Client: What surface does this minibinder cover? The target is a response regulator from Alphaproteobacteria, possibly a single domain of it.

The target sequence is MKQTGQSALRVLVIEDETILAMELEDILEDLGHRVVGVAATVPQATQMIETMAHRIDAVVLDANLAGQFASSIADALAARNIPYIVASGYGPDDLRASGFDAPILSKPYHAHEIRDALLTLRRSDAG

The starting binder, 73 residues long, is PSLRERILAYIAGKPDEKKRAFLELIEYYRRRMGPGRFERVISRLLREAARDPRIIDILYRNNARRKRAEAAQ

This is the structural model for those sequences.
Amino acid sequence: MKQTGQSALRVLVIEDETILAMELEDILEDLGHRVVGVAATVPQATQMIETMAHRIDAVVLDANLAGQFASSIADALAARNIPYIVASGYGPDDLRASGFDAPILSKPYHAHEIRDALLTLRRSDAG
Amino acid sequence: PSLRERILAYIAGKPDEKKRAFLELIEYYRRRMGPGRFERVISRLLREAARDPRIIDILYRNNARRKRAEAAQ
Repeated sequence: MKQTGQSALRVLVIEDETILAMELEDILEDLGHRVVGVAATVPQATQMIETMAHRIDAVVLDANLAGQFASSIADALAARNIPYIVASGYGPDDLRASGFDAPILSKPYHAHEIRDALLTLRRSDAG
Repeated sequence: PSLRERILAYIAGKPDEKKRAFLELIEYYRRRMGPGRFERVISRLLREAARDPRIIDILYRNNARRKRAEAAQ
């Protein structure tokens, strides 16, 4: 058992840069979580959310996939009550104007920022 | 072999421009990550690139995009 006070989360990573996705996987594994999927595009992320929602406890979402805001992914997560955090190089004001209502981490982020953001997330049903 | 030796081996037959571009990219990620994570992630990258070199092409495109964004500041 790795955890004494925190349950492992099943995390979906949505990031189009391969090395950043590898970095996030390494961070999440160090924190005792499990990466259940990696999506690099909006269609991939949408399909995974639709088919795997019951196996996802949280999402780490890069708001800028292929140079565009991925607000439709945030909408899909909210509709399913899947908590998420947003990582981006854009400023928080720009992300909020694009419809993201979640904890926002500016790139480059540190592992402790991912840890802290995930600790504050809860599914609405206390999942 | 050390990660440094593996990086140097990966670029050994490449033109000087490609060597320089790759080393700049590696240095950017070294600064971004801690030393342990950097070693694990770059080791994985080199293994995956041996199987599918298109992974490195994606990194070059992303690095060029980042440099353009930095120059616009």

Consultant: It covers mainly one helix and the neighbouring loops. There the target displays nonpolar I19, M22 and I27 among acidic D16, E17, E23, E25, D26 and D30, facing the binder's second, third and fourth helices. All structures and binding effects here are computed; none are measured. Each variant is compared with the parent, meaning the best design so far.

Client: If the binder's M33R variant were made, would it lose grip on the target?

Consultant: Yes, its predicted grip would loosen greatly. M33, in a binder loop, rests against target I19 and E23. Arginine gives up that packing for a salt bridge to E23, while binder R32 loses its own bridge there and the binder shifts. A nonpolar side chain seems to suit this spot better than another charge.

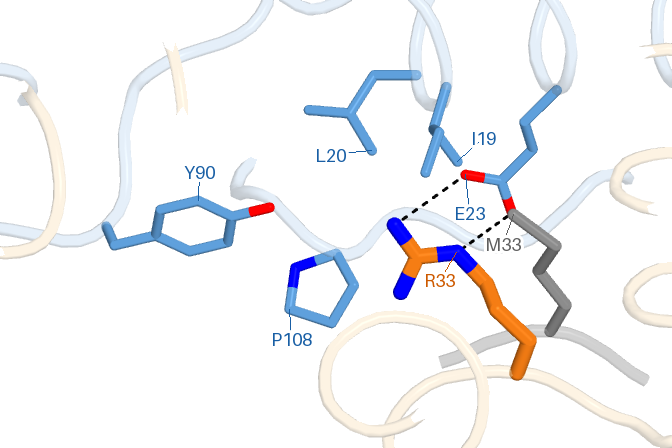
M33R, with the old side chain gray, the new one orange, and target I19, L20, E23, Y90 and P108 blue. Throughout, dashed lines are the polar contacts of just the one model drawn; the text goes by what most predictions agree on, which may be fewer bonds.

Client: Would the variant with R32F and R44Y bind weaker than the parent, or stronger?

Consultant: Much weaker, the prediction says. In the parent, R32 on helix 2 pairs with target E23, while R44 on helix 3 lies against target M22 and pairs with E25. Aromatic rings cannot replace those charges, but the variant has no reliable docking, and neither edit can be blamed alone.

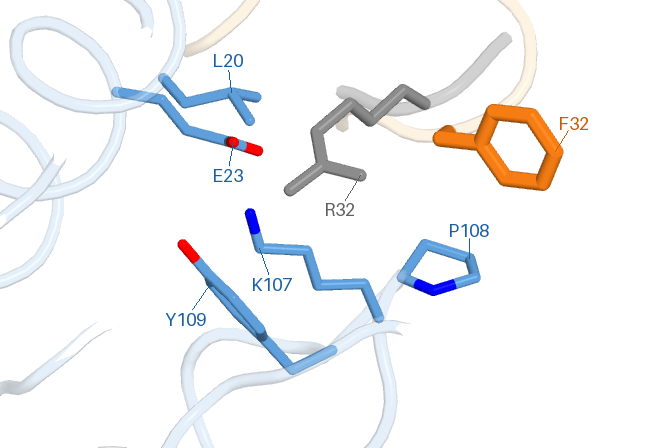
R32F laid onto the parent's pose, near target L20, E23 and P108.

Client: Would I11A disrupt binding?

Consultant: No, predicted binding looks undisturbed. Neither isoleucine nor alanine at this helix 1 position keeps a contact with the target. The starting design remains the parent.

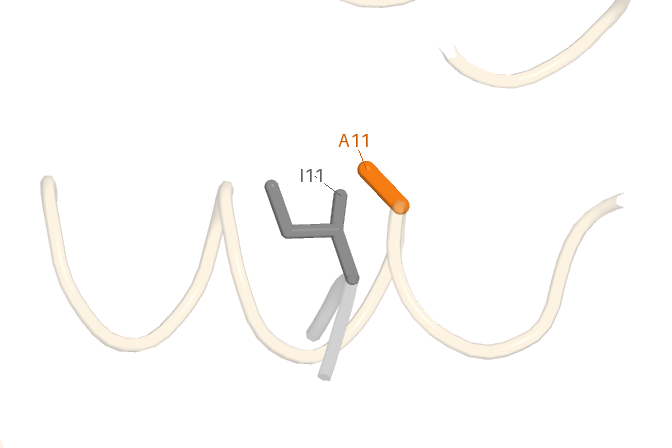
I11A, with no target residue close enough to draw.

Client: With Y29H and A50N, would the binder lose grip?

Consultant: No, its modelled grip would tighten, and both edits carry forward. On helix 2, the smaller histidine ring meets target I19 as tyrosine does. Binder L25 and L45 now also reach I19, while binder V41 moves from I19 to target E23. Position 50 on helix 3 has no lasting contact either way. Better nonpolar packing around I19 may explain the gain, though the two edits' shares are unknown.

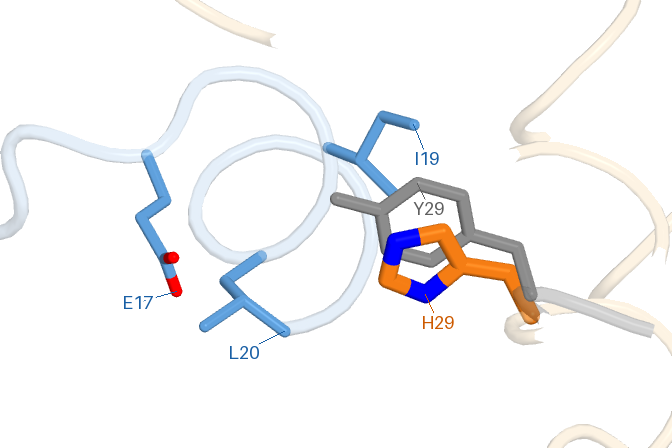
Y29H beside target E17, I19 and L20.

Client: Would R40Q with E48M bind weaker than this new parent, or stronger?

Consultant: Far weaker, by prediction. On helix 3, R40 forms salt bridges with target D26 and D30, whereas glutamine only grazes D26, and the binder changes position. Residue 48, on the same helix, touches target M22 before and after. The lost charge pairing is the likelier cause, but it is not isolated.

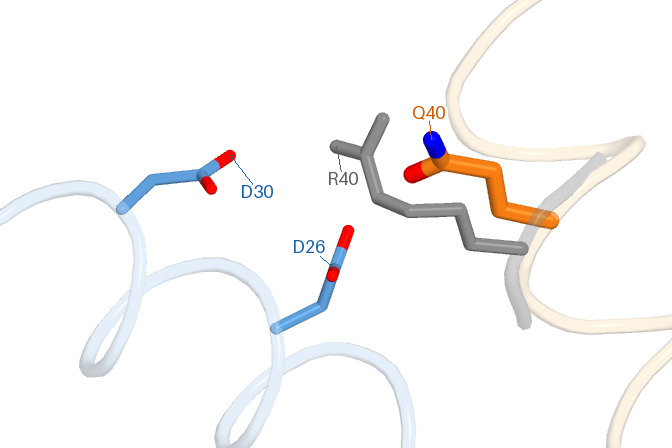
R40Q beside target D26 and D30.

Client: Would V41L disrupt binding?

Consultant: Yes, computed binding is badly disrupted. Both side chains at this helix 3 position meet target M22 and E23. With leucine, however, binder R37 loses target I27 and binder R40 loses its bridge to target D30. The extra bulk may prop the helices apart.

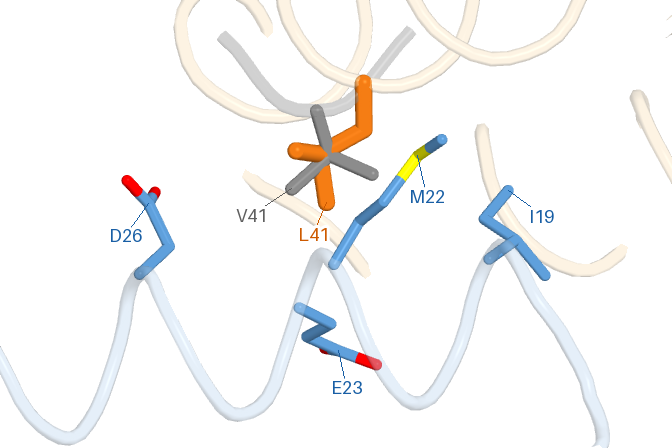
V41L among target I19, M22, E23 and D26.

Client: If the R44P variant were made, would it lose grip?

Consultant: Yes, its grip is expected to loosen sharply. Proline has neither arginine's reach across target M22 nor its charge for target E25, and it tends to break helices. Either problem could matter; no dependable bound structure emerges to distinguish them.

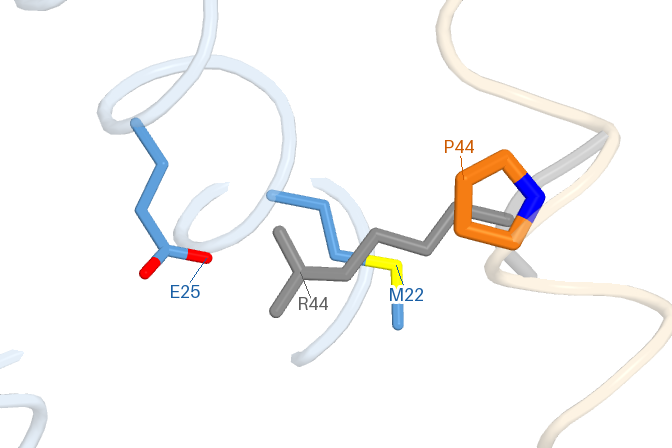
R44P laid onto the parent's pose, near target M22 and E25.

Client: Would R40Y with L59N bind weaker or stronger?

Consultant: Much weaker is the prediction. Tyrosine removes the charge facing target D26 and D30, and asparagine puts a polar group on helix 4 where leucine covers target T18 and I19. Both are plausible costs, but the variant's placement is too uncertain to show new contacts.

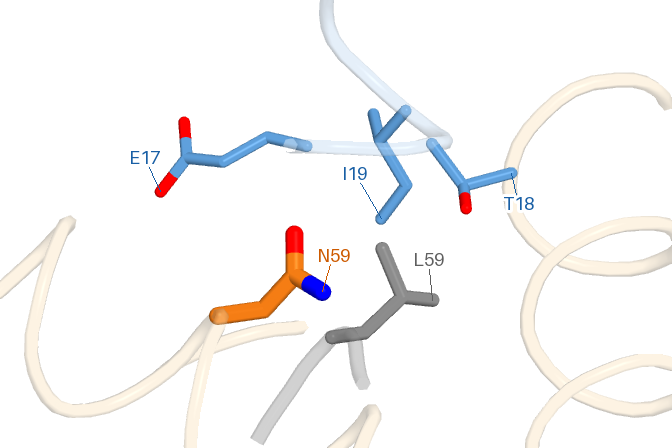
L59N near target E17, T18 and I19.

Client: Would N62Q disrupt binding?

Consultant: No, it enhances predicted binding, and it joins Y29H and A50N in the parent. On helix 4, asparagine simply leans on target E17. Glutamine keeps that contact and adds hydrogen bonds to the backbone of target D16 and T18, and to the T18 side chain. One extra methylene probably brings the amide within reach. Binder H29 also gains target L20 and binder V41 gains target D26, although binder L59 leaves target I19.

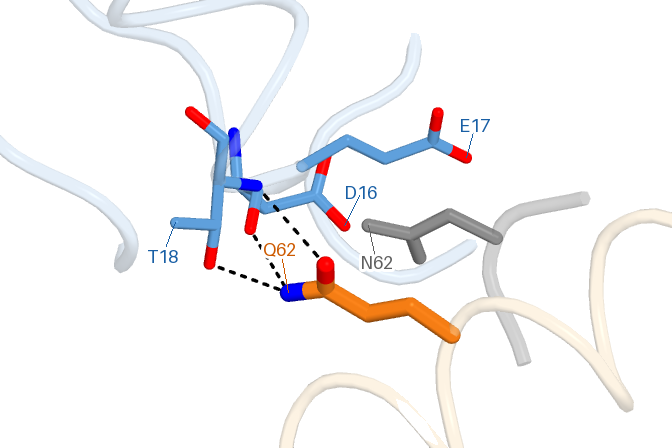
N62Q beside target D16, E17 and T18.

Client: Would a K14L variant lose grip?

Consultant: No, its computed grip stays about the same. This binder loop position has no stable target contact with either residue. Binder V41 slips off target D26 at no evident cost, and the edit is not kept.

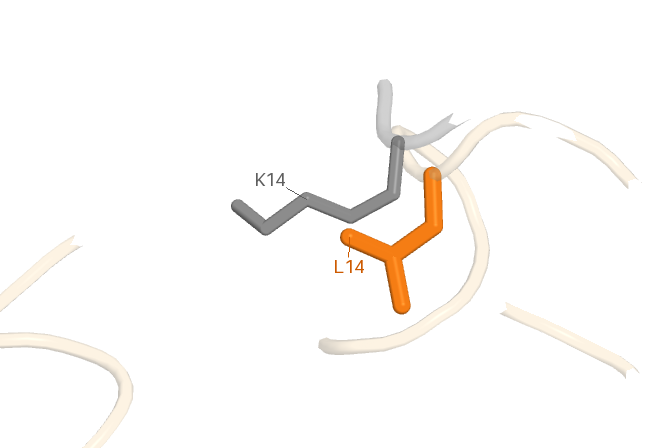
K14L, with no target residue near enough to appear.

Client: Would the R44Q variant bind weaker than the parent, or stronger?

Consultant: Far weaker, as modelled, with no trustworthy docking. Glutamine sits comfortably in helices, so helix breaking is an unlikely explanation here. This single edit suggests that arginine itself matters, with its long stem against target M22 and its charged tip at target E25.

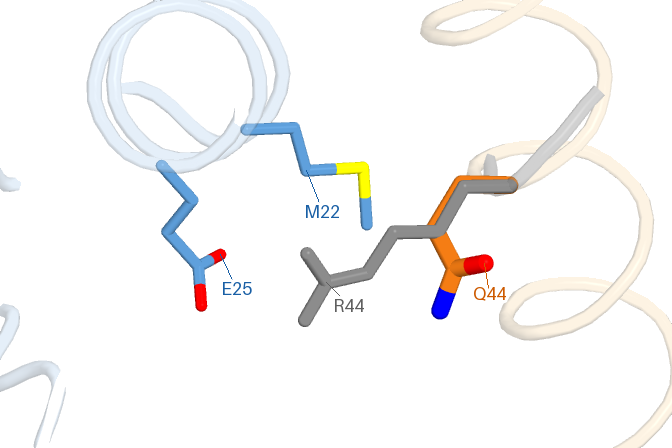
R44Q laid onto the parent's pose, beside target M22 and E25.

Client: Would L45F with Q62R disrupt binding?

Consultant: Yes, predicted binding weakens. On helix 3, phenylalanine keeps leucine's contacts with target I19 and M22 and adds T18. Arginine replaces glutamine's hydrogen bonds with a salt bridge to target D16, while binder R65 loses its own bridge there. Other contacts appear, including a hydrogen bond from binder H29 to target E17, yet the variant does worse. Losing the glutamine's bonds may outweigh these gains, though the larger ring could also contribute.

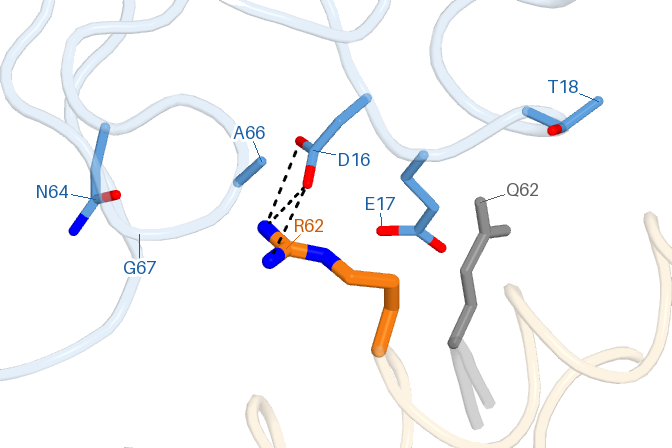
Q62R near target D16, E17, T18 and N64.

Client: With R44S and L45I, would the binder lose grip?

Consultant: Yes, its expected grip would loosen greatly. Serine is short and uncharged, a poor substitute for arginine at target M22 and E25. Isoleucine changes the shape facing target I19 and M22. The bound arrangement is unresolved, and the effect of L45I alone is unknown.

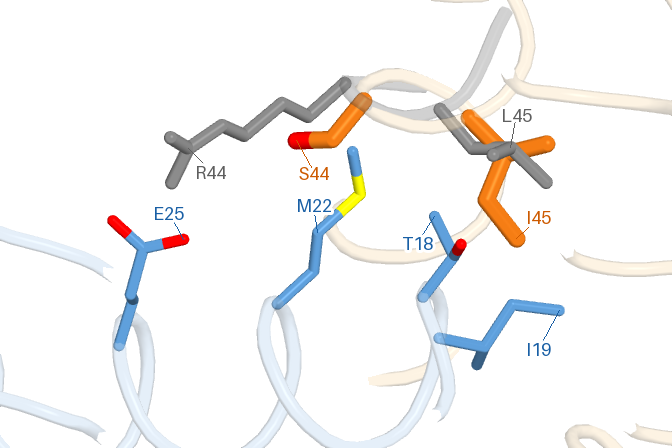
R44S and L45I laid onto the parent's pose, near target T18, I19, M22 and E25.

Client: Would R51A bind weaker or stronger?

Consultant: Probably neither; the predictions are roughly equal. Neither side chain at this helix 3 position holds on to the target. An arginine apparently gains little from the target's acidity without a partner in reach. The parent stays.

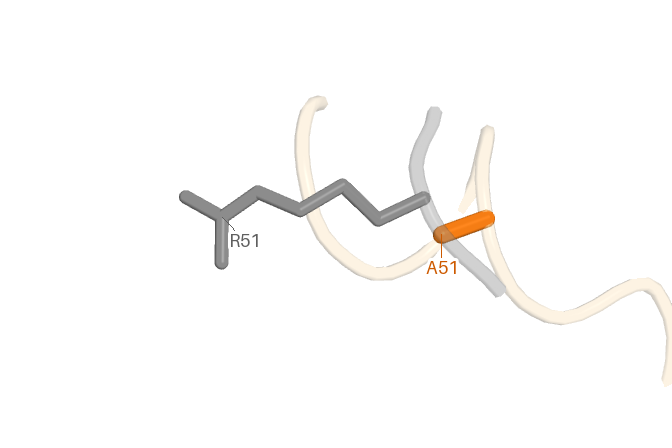
R51A, with no target residue within drawing range.

Client: Would E48D disrupt binding?

Consultant: No, modelled binding looks undisturbed. Glutamate lies against target M22, while the shorter aspartate hardly reaches it, and binder V41 again loses target D26. Both contacts seem dispensable, but the edit is not carried forward.

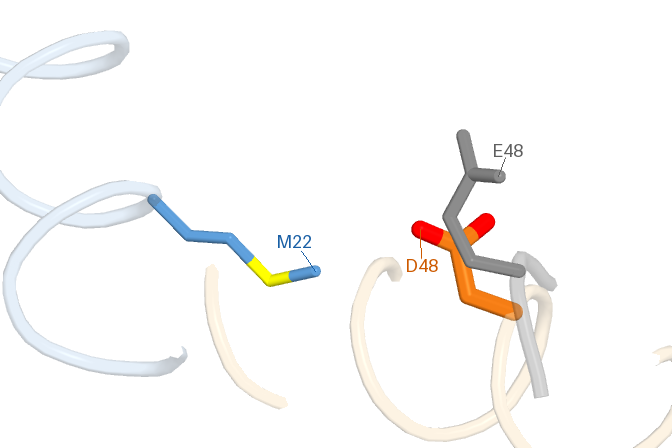
E48D beside target M22.

Client: If R32M and R44W were made together, would the binder lose grip?

Consultant: Yes, a much looser grip is predicted, without a credible bound structure. Methionine and tryptophan offer nonpolar surface but cannot form the arginines' salt bridges to target E23 and E25. The result fits the other replacements of R44, though R32M's share is unknown.

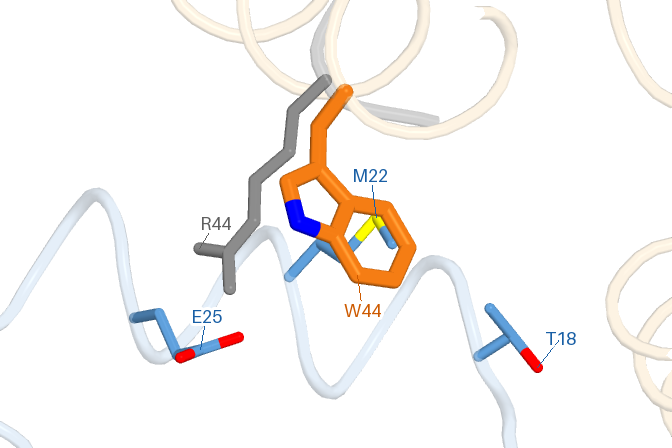
R44W laid onto the parent's pose, near target T18, M22 and E25.

Client: Would R32K bind weaker than the parent, or stronger?

Consultant: Roughly equal, by prediction, so the parent is unchanged. Lysine gives up the bridge to target E23 and settles against target P108, while binder V41 also loses E23. That bridge therefore looks optional, at least while position 32 stays positive.

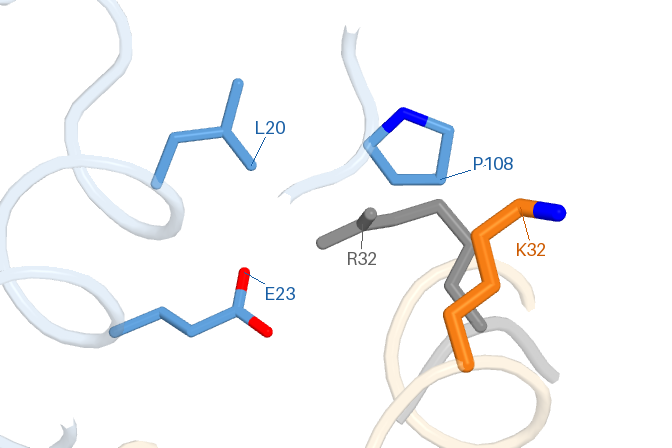
R32K near target L20, E23 and P108.

Client: Would I42R disrupt binding?

Consultant: Yes, computed binding is severely disrupted. On helix 3, isoleucine only brushes target I19, and arginine finds no lasting partner. Elsewhere, binder H29 loses target L20, but gains include a bridge from binder R44 to target E29. These contacts do not explain so large a loss. Perhaps the charge disturbs the binder's own packing.

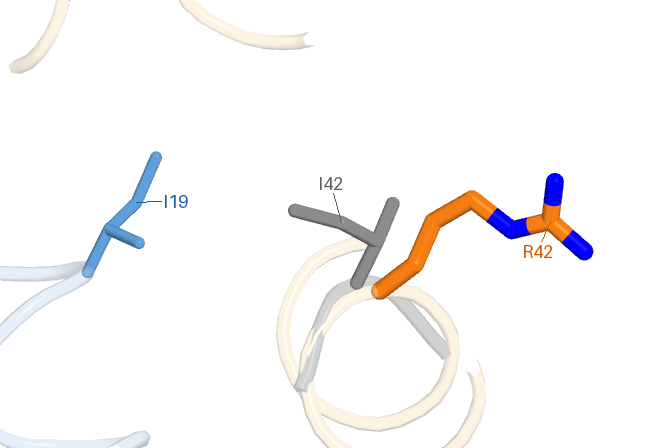
I42R near target I19.

Client: Would the R37Q variant lose grip?

Consultant: Yes, its predicted grip would loosen. R37 on helix 3 lies across target D26 and I27 and forms salt bridges with D26 and D30. Glutamine offers just a hydrogen bond to D26, and binder R40 loses its D30 bridge too. This acidic patch seems to prefer a long, positive side chain.

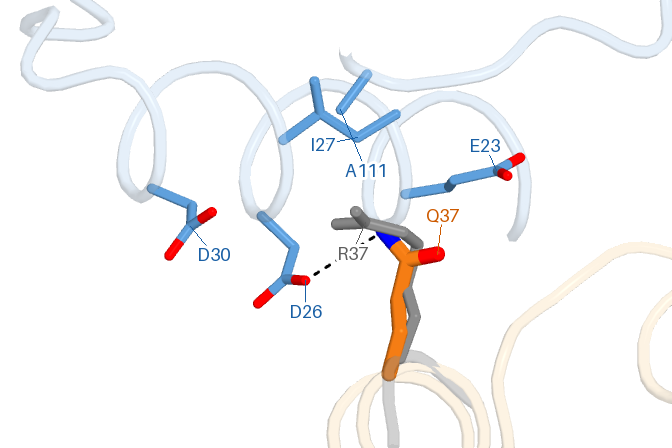
R37Q near target E23, D26, I27, D30 and A111.

Client: Which design comes out best overall?

Consultant: The one carrying Y29H, A50N and N62Q. It is predicted to bind far better than the start, and its interface is modelled with confidence.

Its sequence is PSLRERILAYIAGKPDEKKRAFLELIEYHRRRMGPGRFERVISRLLREANRDPRIIDILYRQNARRKRAEAAQ

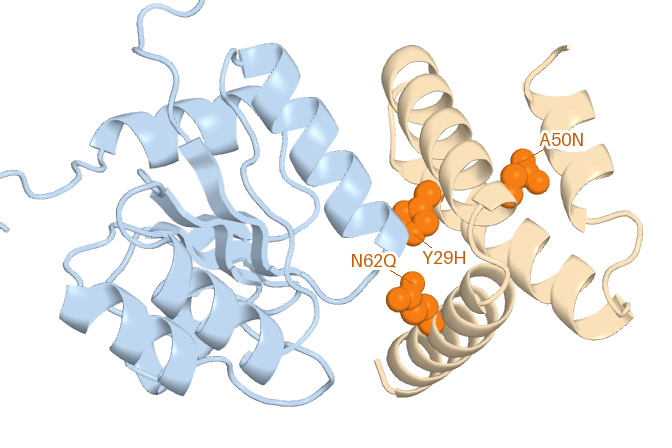
The whole final complex, with the target pale blue, the binder pale orange, and the side chains from Y29H, A50N and N62Q as orange spheres.

Client: What does this target want from a binder?

Consultant: The predictions favor nonpolar packing bordered by well-placed charges and hydrogen bonds. Binder L25, H29, V41 and L45 cover the target's I19, L20 and M22 patch, with binder M33 and L59 alongside. Arginines at binder positions 37 and 40 face target D26 and D30, and another at 44 spans target M22 and E25; every variant replacing that one fares far worse. At position 62, glutamine is favored, apparently for its reach to the target backbone at D16 and T18.

The predictions argue against neutralizing those three arginines, enlarging V41 to leucine, or putting arginine in place of M33 or I42. Binder positions 11, 14 and 51 tolerate the edits tried, as do 32 and 48 when their charge is kept, but none of those changes brings a predicted gain.